# Mutating a nanobody against Mycolicibacterium smegmatis NAD(P)H azoreductase

Target, NAD(P)H azoreductase: MESALQWVSLRPSAFVSNFLGMWAPQLQAGDVVAGPYATASMAPIAEHDIAAVAAHALLTDDLVGQKVPLTGPQALTNADLVDIIGGVLGRPLRYQEIPAVAVRQRFIALGFPAAFADAYIQLLAATVDKPALVTHDVEKILGRPATTFAEAVSTHRDLFAKH

Starting nanobody, numbered sequentially: EVQLVESGGGLVQAGGSLRLSCAASGFTFSDSNFYWYRQAPGKEREWVAAIIRGGIISYADSVKGRFTISRDNSKNTVYLQMNSLKPEDTAVYYCNVFIRLSDGGKDAYWGQGTQVTVSS

Structure prediction before any mutation:
């Protein structure tokens, strides 16, 4: 019995674009992002870094049979993420923590299922005061630093233009 | 009083180098995130580089590999080393910090700017 199948399992963290898309409407309206758990921590990864690692894995054998946890280079809280967006945009942005029940009500009012709102809130609650895992696999595999959150934000400036 | 004072600009030939300084006072320097911006004539101000608390450094794509941001906490100064300068780097360069206010808000503080001119 011979296995001919080669595989790689890429396991990325939260995508930078998810944060930007979620917060863009609030940042278009003003300088405050309201949300849960200011100290919830993630290590957002830029999508093009994921794509570059995937290309490497398809073109070489050095990752065959591995489960590769891919993260961005920084463990950042929600407050940190908004501060960094503000710094790139030149705007004095801040993250305003509000109770989880108010966040849930906002999602429902916007047409999201209650189950989605609950899952999002539970995910963030689990990361409060627990620094996100940061791996260095992007840098090791690609031979370059992983894209920082600030660098990814700089390519999406038009998402945040105020109305 | 918060103050940021940029210096080190000037006229330089393409391919040359300049080092900009941003002297900061009136706030806790080591806790702050610092940003360099530039504004060319007729263009919007654009972000160039950041140095974030914890030592994380980031650059705009247009300057990666040519510019280096750094800080010296003992001198309350942020630097921008600019190498391999191009005519398109011609701009007024500003440093920037955001300071948390007592009411929970933030204000942005900018220096006066320093002119960098790169001749072809």
């Amino acid at each position: 019995m011979e296995s001919a199948l080669q595989w790689v399992s890429l396991r990325p963290s939260a995508f930078v674009s998810n944060f930007l898309g979620m917060w863009a409407p609030q940042l278009q309206a003003g300088d405050v992002v309201a949300g849960p758990y200011a100290t919830a921590s993630m290590a957002p990864i830029a999508e093009h870094d994921i794509a570059a690692v995937a290309a490497h894995a398809l073109l070489t054998d050095d990752l065959v049979g591995q489960k590769v946890p891919l993260t961005g280079p920084q463990a950042l809280t929600n407050a940190d993420l908004v501060d960094i967006i503000g710094g790139v945009l030149g705007r004095p942005l801040r993250y305003q923590e509000i109770p989880a029940v108010a966040v849930r009500q906002r999602f429902i009012a916007l047409g999201f299922p209650a189950a989605f709102a609950d899952a999002y809130i539970q995910l963030l609650a689990a990361t409060v005061d627990k620094p996100a895992l940061v791996t260095h696999d992007v840098e090791k595999i690609l031979g370059r630093p992983a894209t920082t959150f600030a660098e990814a934000v700089s390519t999406h400036r038009d998402l945040f233009a105020k109305h | 009083e918060v103050q940021l004072v940029e210096s080190g600009g000037g006229l330089v030939q393409a391919g040359g180098s300049l080092r900009l300084s941003c002297a900061a006072s009136g706030f806790t320097f080591s806790d702050s995130n610092f940003y360099w911006y530039r504004q060319a004539p007729g263009k919007e101000r654009e972000w160039v580089a950041a140095i974030i608390r914890g030592g994380i450094i980031s650059y705009a794509d247009s300057v990666k590999g040519r510019f280096t941001i750094s800080r010296d906490n003992s001198k309350n100064t942020v630097y921008l080393q600019m190498n391999s300068l191009k005519p398109e780097d011609t701009a007024v360069y500003y440093c920037n910090v955001f300071i948390r206010l007592s009411d929970g808000g933030k204000d942005a503080y900018w220096g006066q700017g320093t002119q960098v001119t790169v001749s072809s």

All structures and binding outcomes here are computed predictions, not measurements.

## p.Tyr35Arg and p.Tyr59His

The binder's Tyr35 in CDR1 rests on target Gly87, and its Tyr59 in CDR2 grazes Glu151. Together, these mutations are a large predicted loss for binding, so the starting design stays. Arg35 keeps Gly87 and adds a salt bridge to Asp83, while the His59 backbone hydrogen-bonds to Glu151. These favorable-looking contacts don't explain the loss.

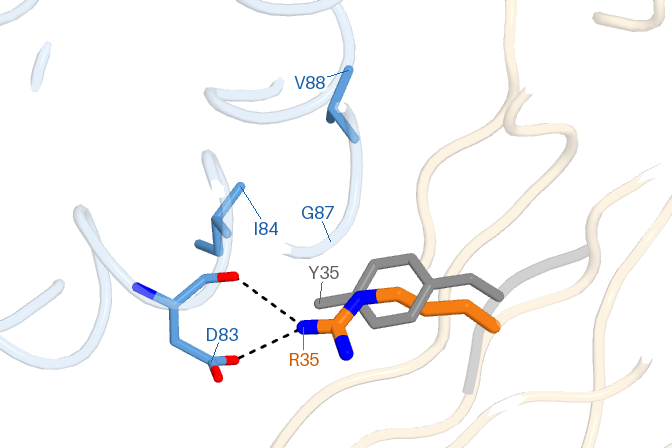
p.Tyr35Arg near target Asp83 and Gly87, with the old side chain gray, the new one orange and target residues blue. In every panel, a dashed line is a polar contact in that particular model; the text counts only contacts that most of the models share.

## p.Asp103Asn

Binder Asp103 in CDR3 has no lasting contact with the target. The variant bearing p.Asp103Asn is predicted to bind more tightly and becomes the best design so far. Asn103 makes no lasting contact either. Removing a negative charge may help near a surface carrying Asp80 and Asp83.

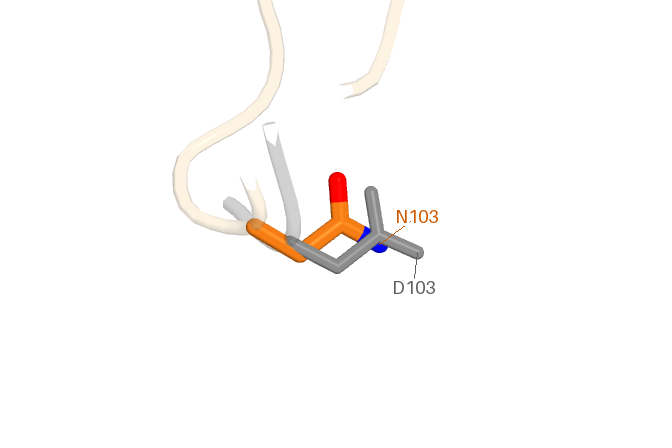
p.Asp103Asn, with no target residue close enough to draw.

## p.Gly54Arg and p.Ile56Thr

In CDR2, Gly54 brushes target Gln74, and Ile56 lies against Gln74 and Thr148. Engineered into the best design so far, the pair loosens predicted binding and is dropped. Arg54 finds no stable partner, and Thr56 keeps only Gln74. Backbone hydrogen bonds from binder Arg53 to Gln74 and Tyr59 to Glu151 disappear, suggesting that one or both mutations unsettle the loop.

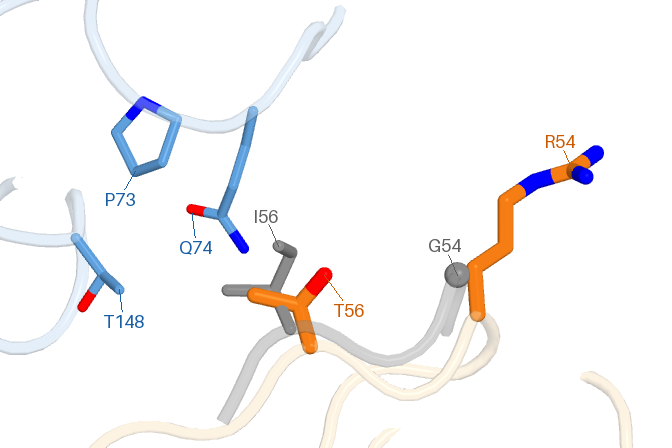
p.Gly54Arg and p.Ile56Thr near target Pro73, Gln74 and Thr148.

## p.Lys106Ser

Lys106 in CDR3 forms a salt bridge with target Asp83, leans on Pro92 and hydrogen-bonds to the Leu93 backbone. Replacing it with serine is a predicted gain for binding and is carried forward.

Ser106 hydrogen-bonds to Asp83, and other binder residues join in: Asn33 bonds to Asp83, Arg100 pairs with Asp80, and Asn103 settles against Arg94. A small polar side chain probably leaves its neighbors room to engage.

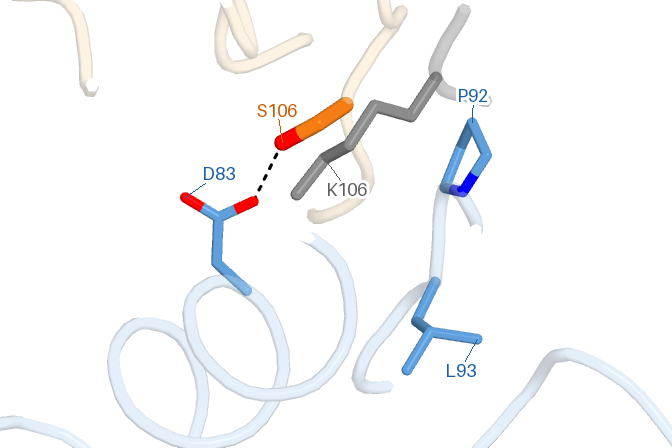
p.Lys106Ser beside target Asp83, Pro92 and Leu93.

## p.Phe98Tyr

Phe98 in CDR3 covers target Gly86, Gly87, Gly90 and Arg91, where a helix runs into a loop. The binder bearing p.Phe98Tyr is predicted to engage much less tightly than the best design so far, which stays.

Tyr98 hydrogen-bonds to the Gly86 and Arg91 backbones but leaves Gly90. The binder also loses its Asn33 bond to Asp83 and its Ala108 contact with Pro92. Accommodating a hydroxyl on the rigid ring may displace the surrounding residues.

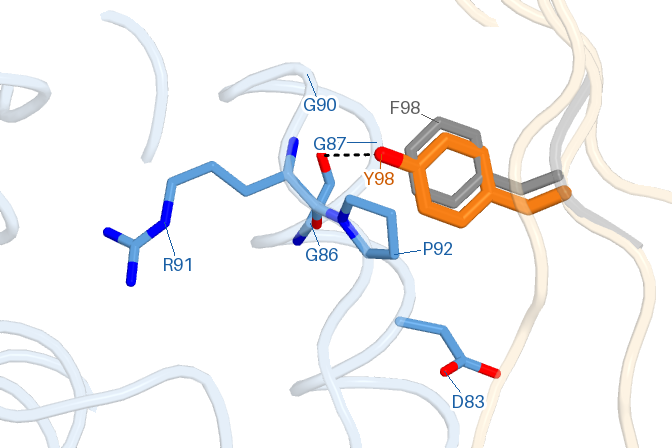
p.Phe98Tyr near target Gly86, Gly87, Gly90 and Arg91.

## p.Phe98Thr

Here the same ring over the target's glycines gives way to a short polar side chain. The mutation loosens predicted binding and is not kept. Thr98 hydrogen-bonds to Asp83 but gives up the ring's packing, and binder Asn103 leaves Arg94. Glycines expose the backbone as a flat surface, which threonine is probably too small to cover.

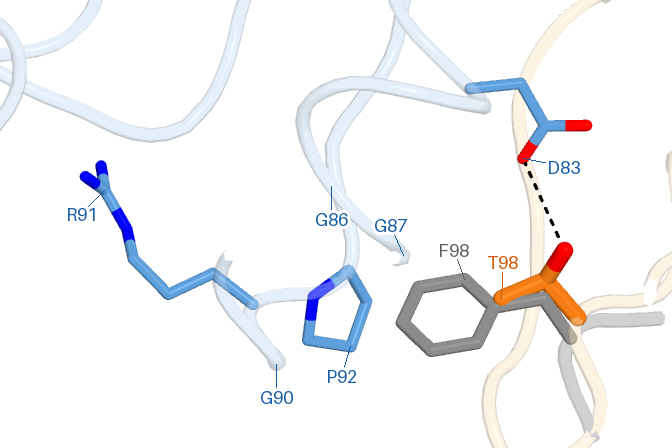
p.Phe98Thr near target Asp83, Gly86, Gly87 and Gly90.

## p.Arg100Phe

Arg100 in CDR3 forms salt bridges with target Asp80 and Asp83. p.Arg100Phe is predicted to be roughly binding-neutral, so arginine stays.

The binder shifts its pose, with Phe100 lying on Pro92, Leu93 and Arg94. Binder Tyr35, Trp47 and Ile52 gain contacts with Asp83, Gly87 and Asp80, respectively, while Tyr37 loses its bonds to the Val88 and Gly90 backbones and Trp47 leaves Glu151. The new packing seems to offset the lost polar contacts.

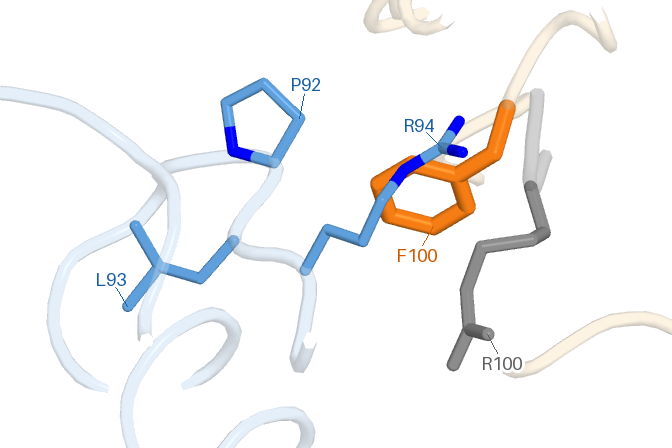
p.Arg100Phe near target Pro92, Leu93 and Arg94, with the old binder laid onto the new pose.

## p.Phe98Leu

This mutation swaps the ring spanning target Gly86, Gly87, Gly90 and Arg91 for a branched aliphatic chain. The variant is predicted to bind far less tightly and is discarded. Leu98 reaches only Gly86 and Gly87, and binder Asn33 loses Asp83. Hydrophobicity alone appears insufficient here, and reach toward Arg91 may matter.

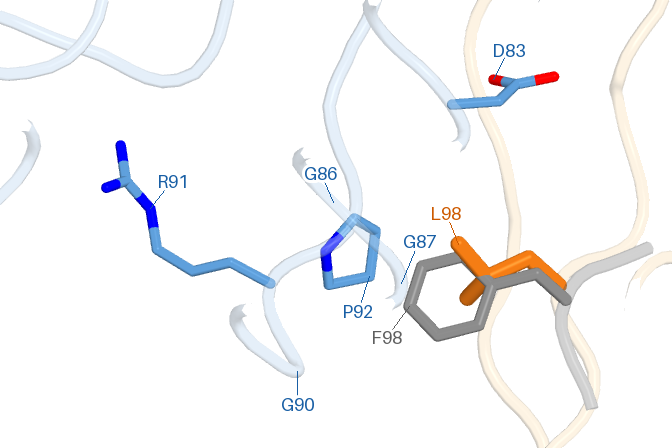
p.Phe98Leu near target Gly86, Gly87, Gly90 and Arg91.

## p.Ile52Val and p.Ser106Glu

Ile52 in CDR2 touches target Ile84, and Ser106 hydrogen-bonds to Asp83. Introduced together, the mutations sharply loosen predicted binding, and neither is kept.

The shorter Val52 loses Ile84, while Glu106 puts a negative charge beside Asp83. The Asn33, Arg100 and Asn103 contacts that arrived with Ser106 vanish. Charge repulsion and lost packing are both plausible causes, and this variant cannot separate them.

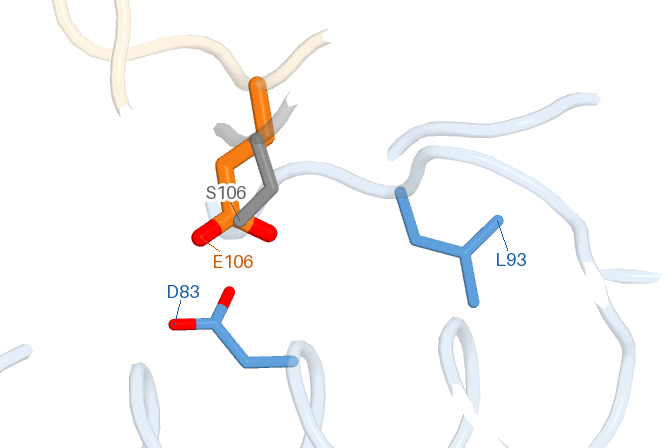
p.Ser106Glu beside target Asp83 and Leu93.

## p.Phe98Glu

Glutamate replaces the binder's ring on the target's glycine patch. This is a large predicted loss for binding, so Phe98 remains. No reliable pose emerges from which to read contacts. A carboxylate would presumably be unwelcome near Asp83 and the exposed carbonyls at the helix end.

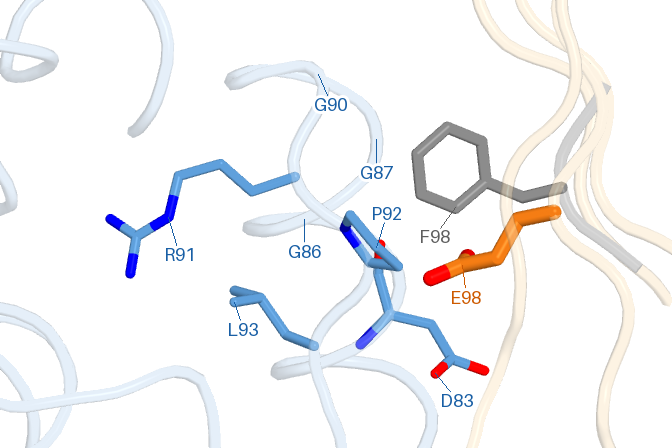
p.Phe98Glu with target Asp83, Gly86, Gly87 and Arg91.

## p.Phe98Asn and p.Arg100Val

Binder Phe98 covers the glycine patch, while Arg100 pairs with target Asp80 and Asp83. The variant bearing both mutations is predicted to engage much less tightly and is dropped. Its pose is too uncertain to assign contacts. Giving up the ring and the charge together may leave CDR3 too little to hold on with.

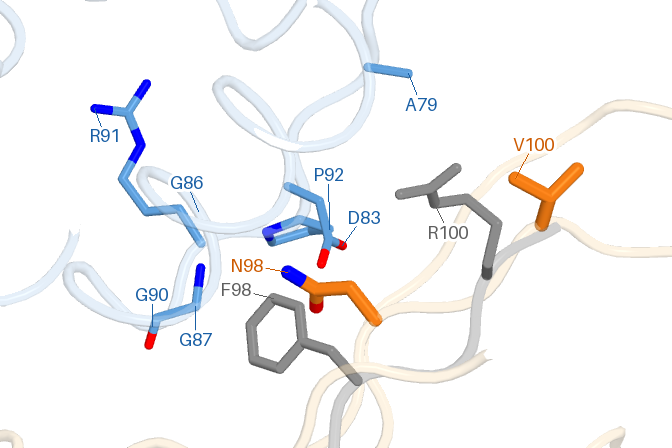
p.Phe98Asn and p.Arg100Val with target Ala79, Asp83, Gly86 and Gly87.

## p.Ile56Arg

Binder Ile56 sits against target Gln74 and Thr148. Putting arginine there loosens predicted binding, so isoleucine stays.

Arg56 touches Gln74 and Leu76, bonds to the Ala75 backbone and forms a salt bridge with Asp80. However, binder Asn33 loses Asp83, and Tyr37 no longer packs against Gly90. Like Thr56, Arg56 gives up Thr148, hinting that isoleucine's fit there is worth more than added polar contacts.

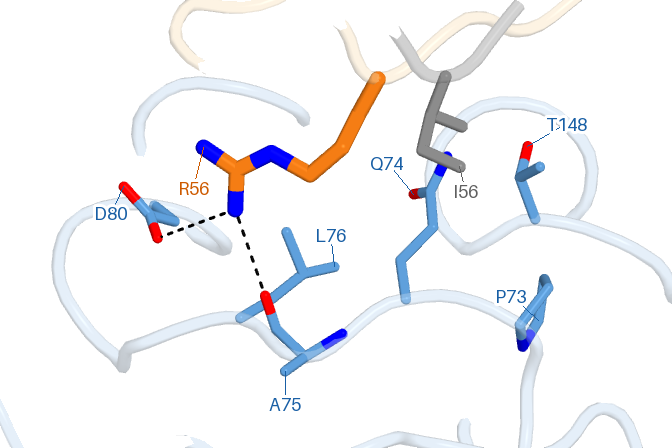
p.Ile56Arg among target Gln74, Ala75, Leu76, Asp80 and Thr148.

## p.Phe34Tyr

Phe34 in CDR1 makes no persistent target contact. p.Phe34Tyr is essentially binding-neutral in the prediction and is not adopted. Tyr34 also stays off the target, so its hydroxyl likely has little to contribute.

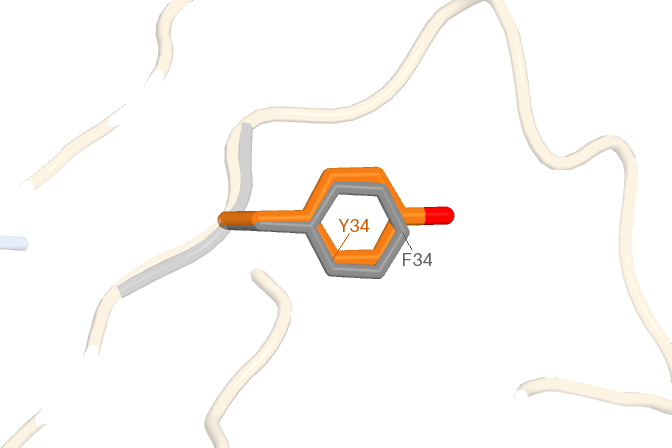
p.Phe34Tyr, with no target residue near enough to show.

## p.Ser58Asn and p.Ser106His

Ser58 in CDR2 hydrogen-bonds to target Thr148 and touches Glu151, while Ser106 bonds to Asp83. The binder bearing both mutations is predicted to bind far less tightly than the best design so far, which stands.

Asn58 moves to Gln74 and Ala150, and His106 trades Asp83 for the Leu93 backbone. In the framework, Tyr37 loses its bond to Val88, and Trp47 leaves Glu151 and Ser154. Either larger side chain could be pushing the binder out of position.

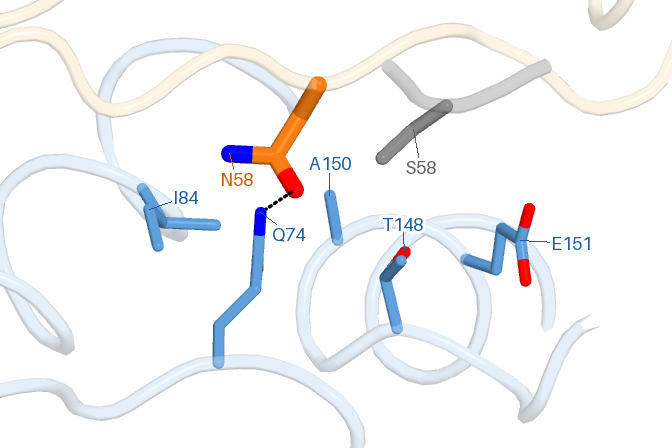
p.Ser58Asn near target Gln74, Thr148, Ala150 and Glu151.

## p.Ile57Ala and p.Phe98Arg

Ile57 in CDR2 only skims target Thr148 and Glu151, while Phe98 covers the glycines and Arg91. Together, the mutations tighten predicted binding, and both are carried forward.

Ala57 remains peripheral. Arg98 lies along Gly86 and Gly87, forms a salt bridge with Asp83, and hydrogen-bonds to the Asp83 and Arg91 backbones. Binder Arg53 and Arg100 give up their salt bridges to Asp83, and Tyr37 its packing on Gly90. Arginine's long, flexible chain and flat, charged tip plausibly combine surface coverage with charge pairing, though Ala57 may also contribute.

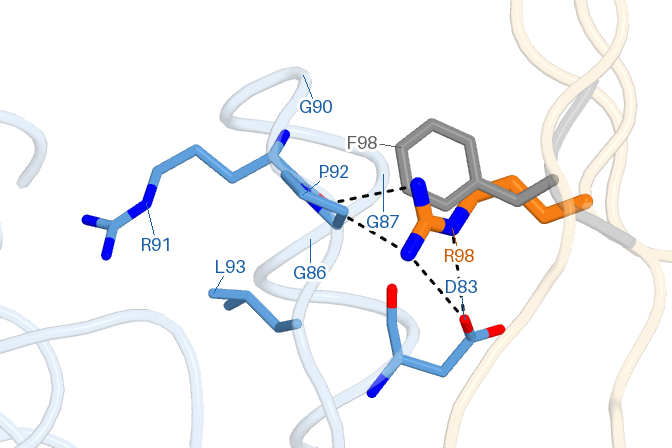
p.Phe98Arg near target Asp83, Gly86, Gly87 and Arg91.

## p.Ser106Arg

Binder Ser106 still hydrogen-bonds to target Asp83. p.Ser106Arg is a predicted loss for binding, so serine stays.

Arg106 forms a salt bridge with Asp83, and binder Tyr37 regains its Gly90 packing. But Arg100 lifts off Ala79 and Asp83, and Asn103 leaves Arg94. As with lysine, a long side chain here seems to crowd out its neighbors.

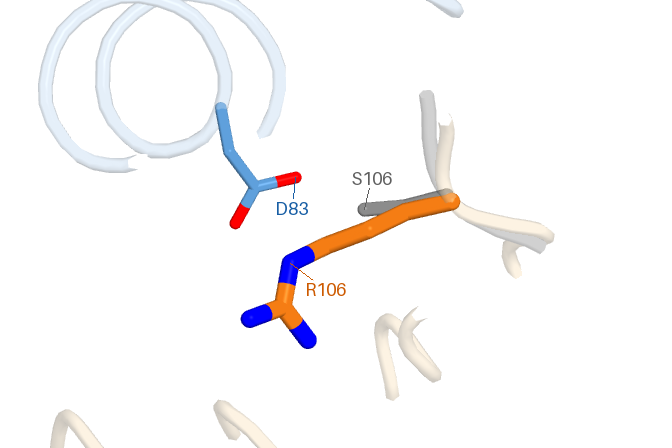
p.Ser106Arg beside target Asp83.

## The final design

The best design overall carries p.Ile57Ala, p.Phe98Arg, p.Asp103Asn and p.Lys106Ser. It is predicted to bind far better than the start, and its interface is modeled with confidence.

Final sequence: EVQLVESGGGLVQAGGSLRLSCAASGFTFSDSNFYWYRQAPGKEREWVAAIIRGGIASYADSVKGRFTISRDNSKNTVYLQMNSLKPEDTAVYYCNVRIRLSNGGSDAYWGQGTQVTVSS

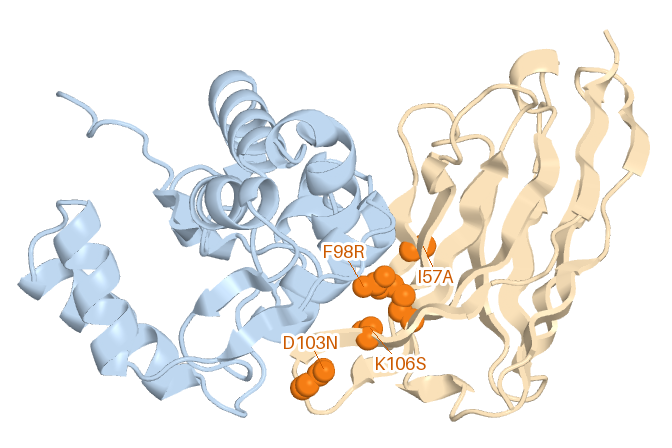
The final complex, with the target pale blue, the binder pale orange and side chains that differ from the start as orange spheres.

## What this target wants from a binder

The predictions favor a mix of positive and small polar side chains facing the target's acidic helix. Binder Arg53 and Arg100 pair with Asp80, while Arg98, Asn33 and Ser106 engage Asp83. Position 106 does best as serine, and position 103 prefers neutral asparagine to aspartate. Position 100 also tolerates phenylalanine, in a shifted pose.

Binder position 98 needs to cover target Gly86 and Gly87. Arginine, tested only alongside Ala57, and phenylalanine do best. Tyrosine, leucine, threonine and glutamate all lower predicted binding.

The rest of the modeled interface is worth preserving, although much of it was never mutated alone. Binder Tyr35, Tyr37 and Trp47 supply aromatic side chains around target Gly87, Val88, Gly90, Ala150 and Ser154. Ile52 and Ile56 provide nonpolar packing at Ile84 and Gln74, the small Ser58 bonds to Thr148, and Lys64 pairs with Glu151.

The predictions argue against acidic side chains near target Asp83, bulk at binder position 106, and adding arginine wherever a salt bridge looks possible. Variants with arginine at 35, 56 or 106 each make one, yet all are predicted to bind less well.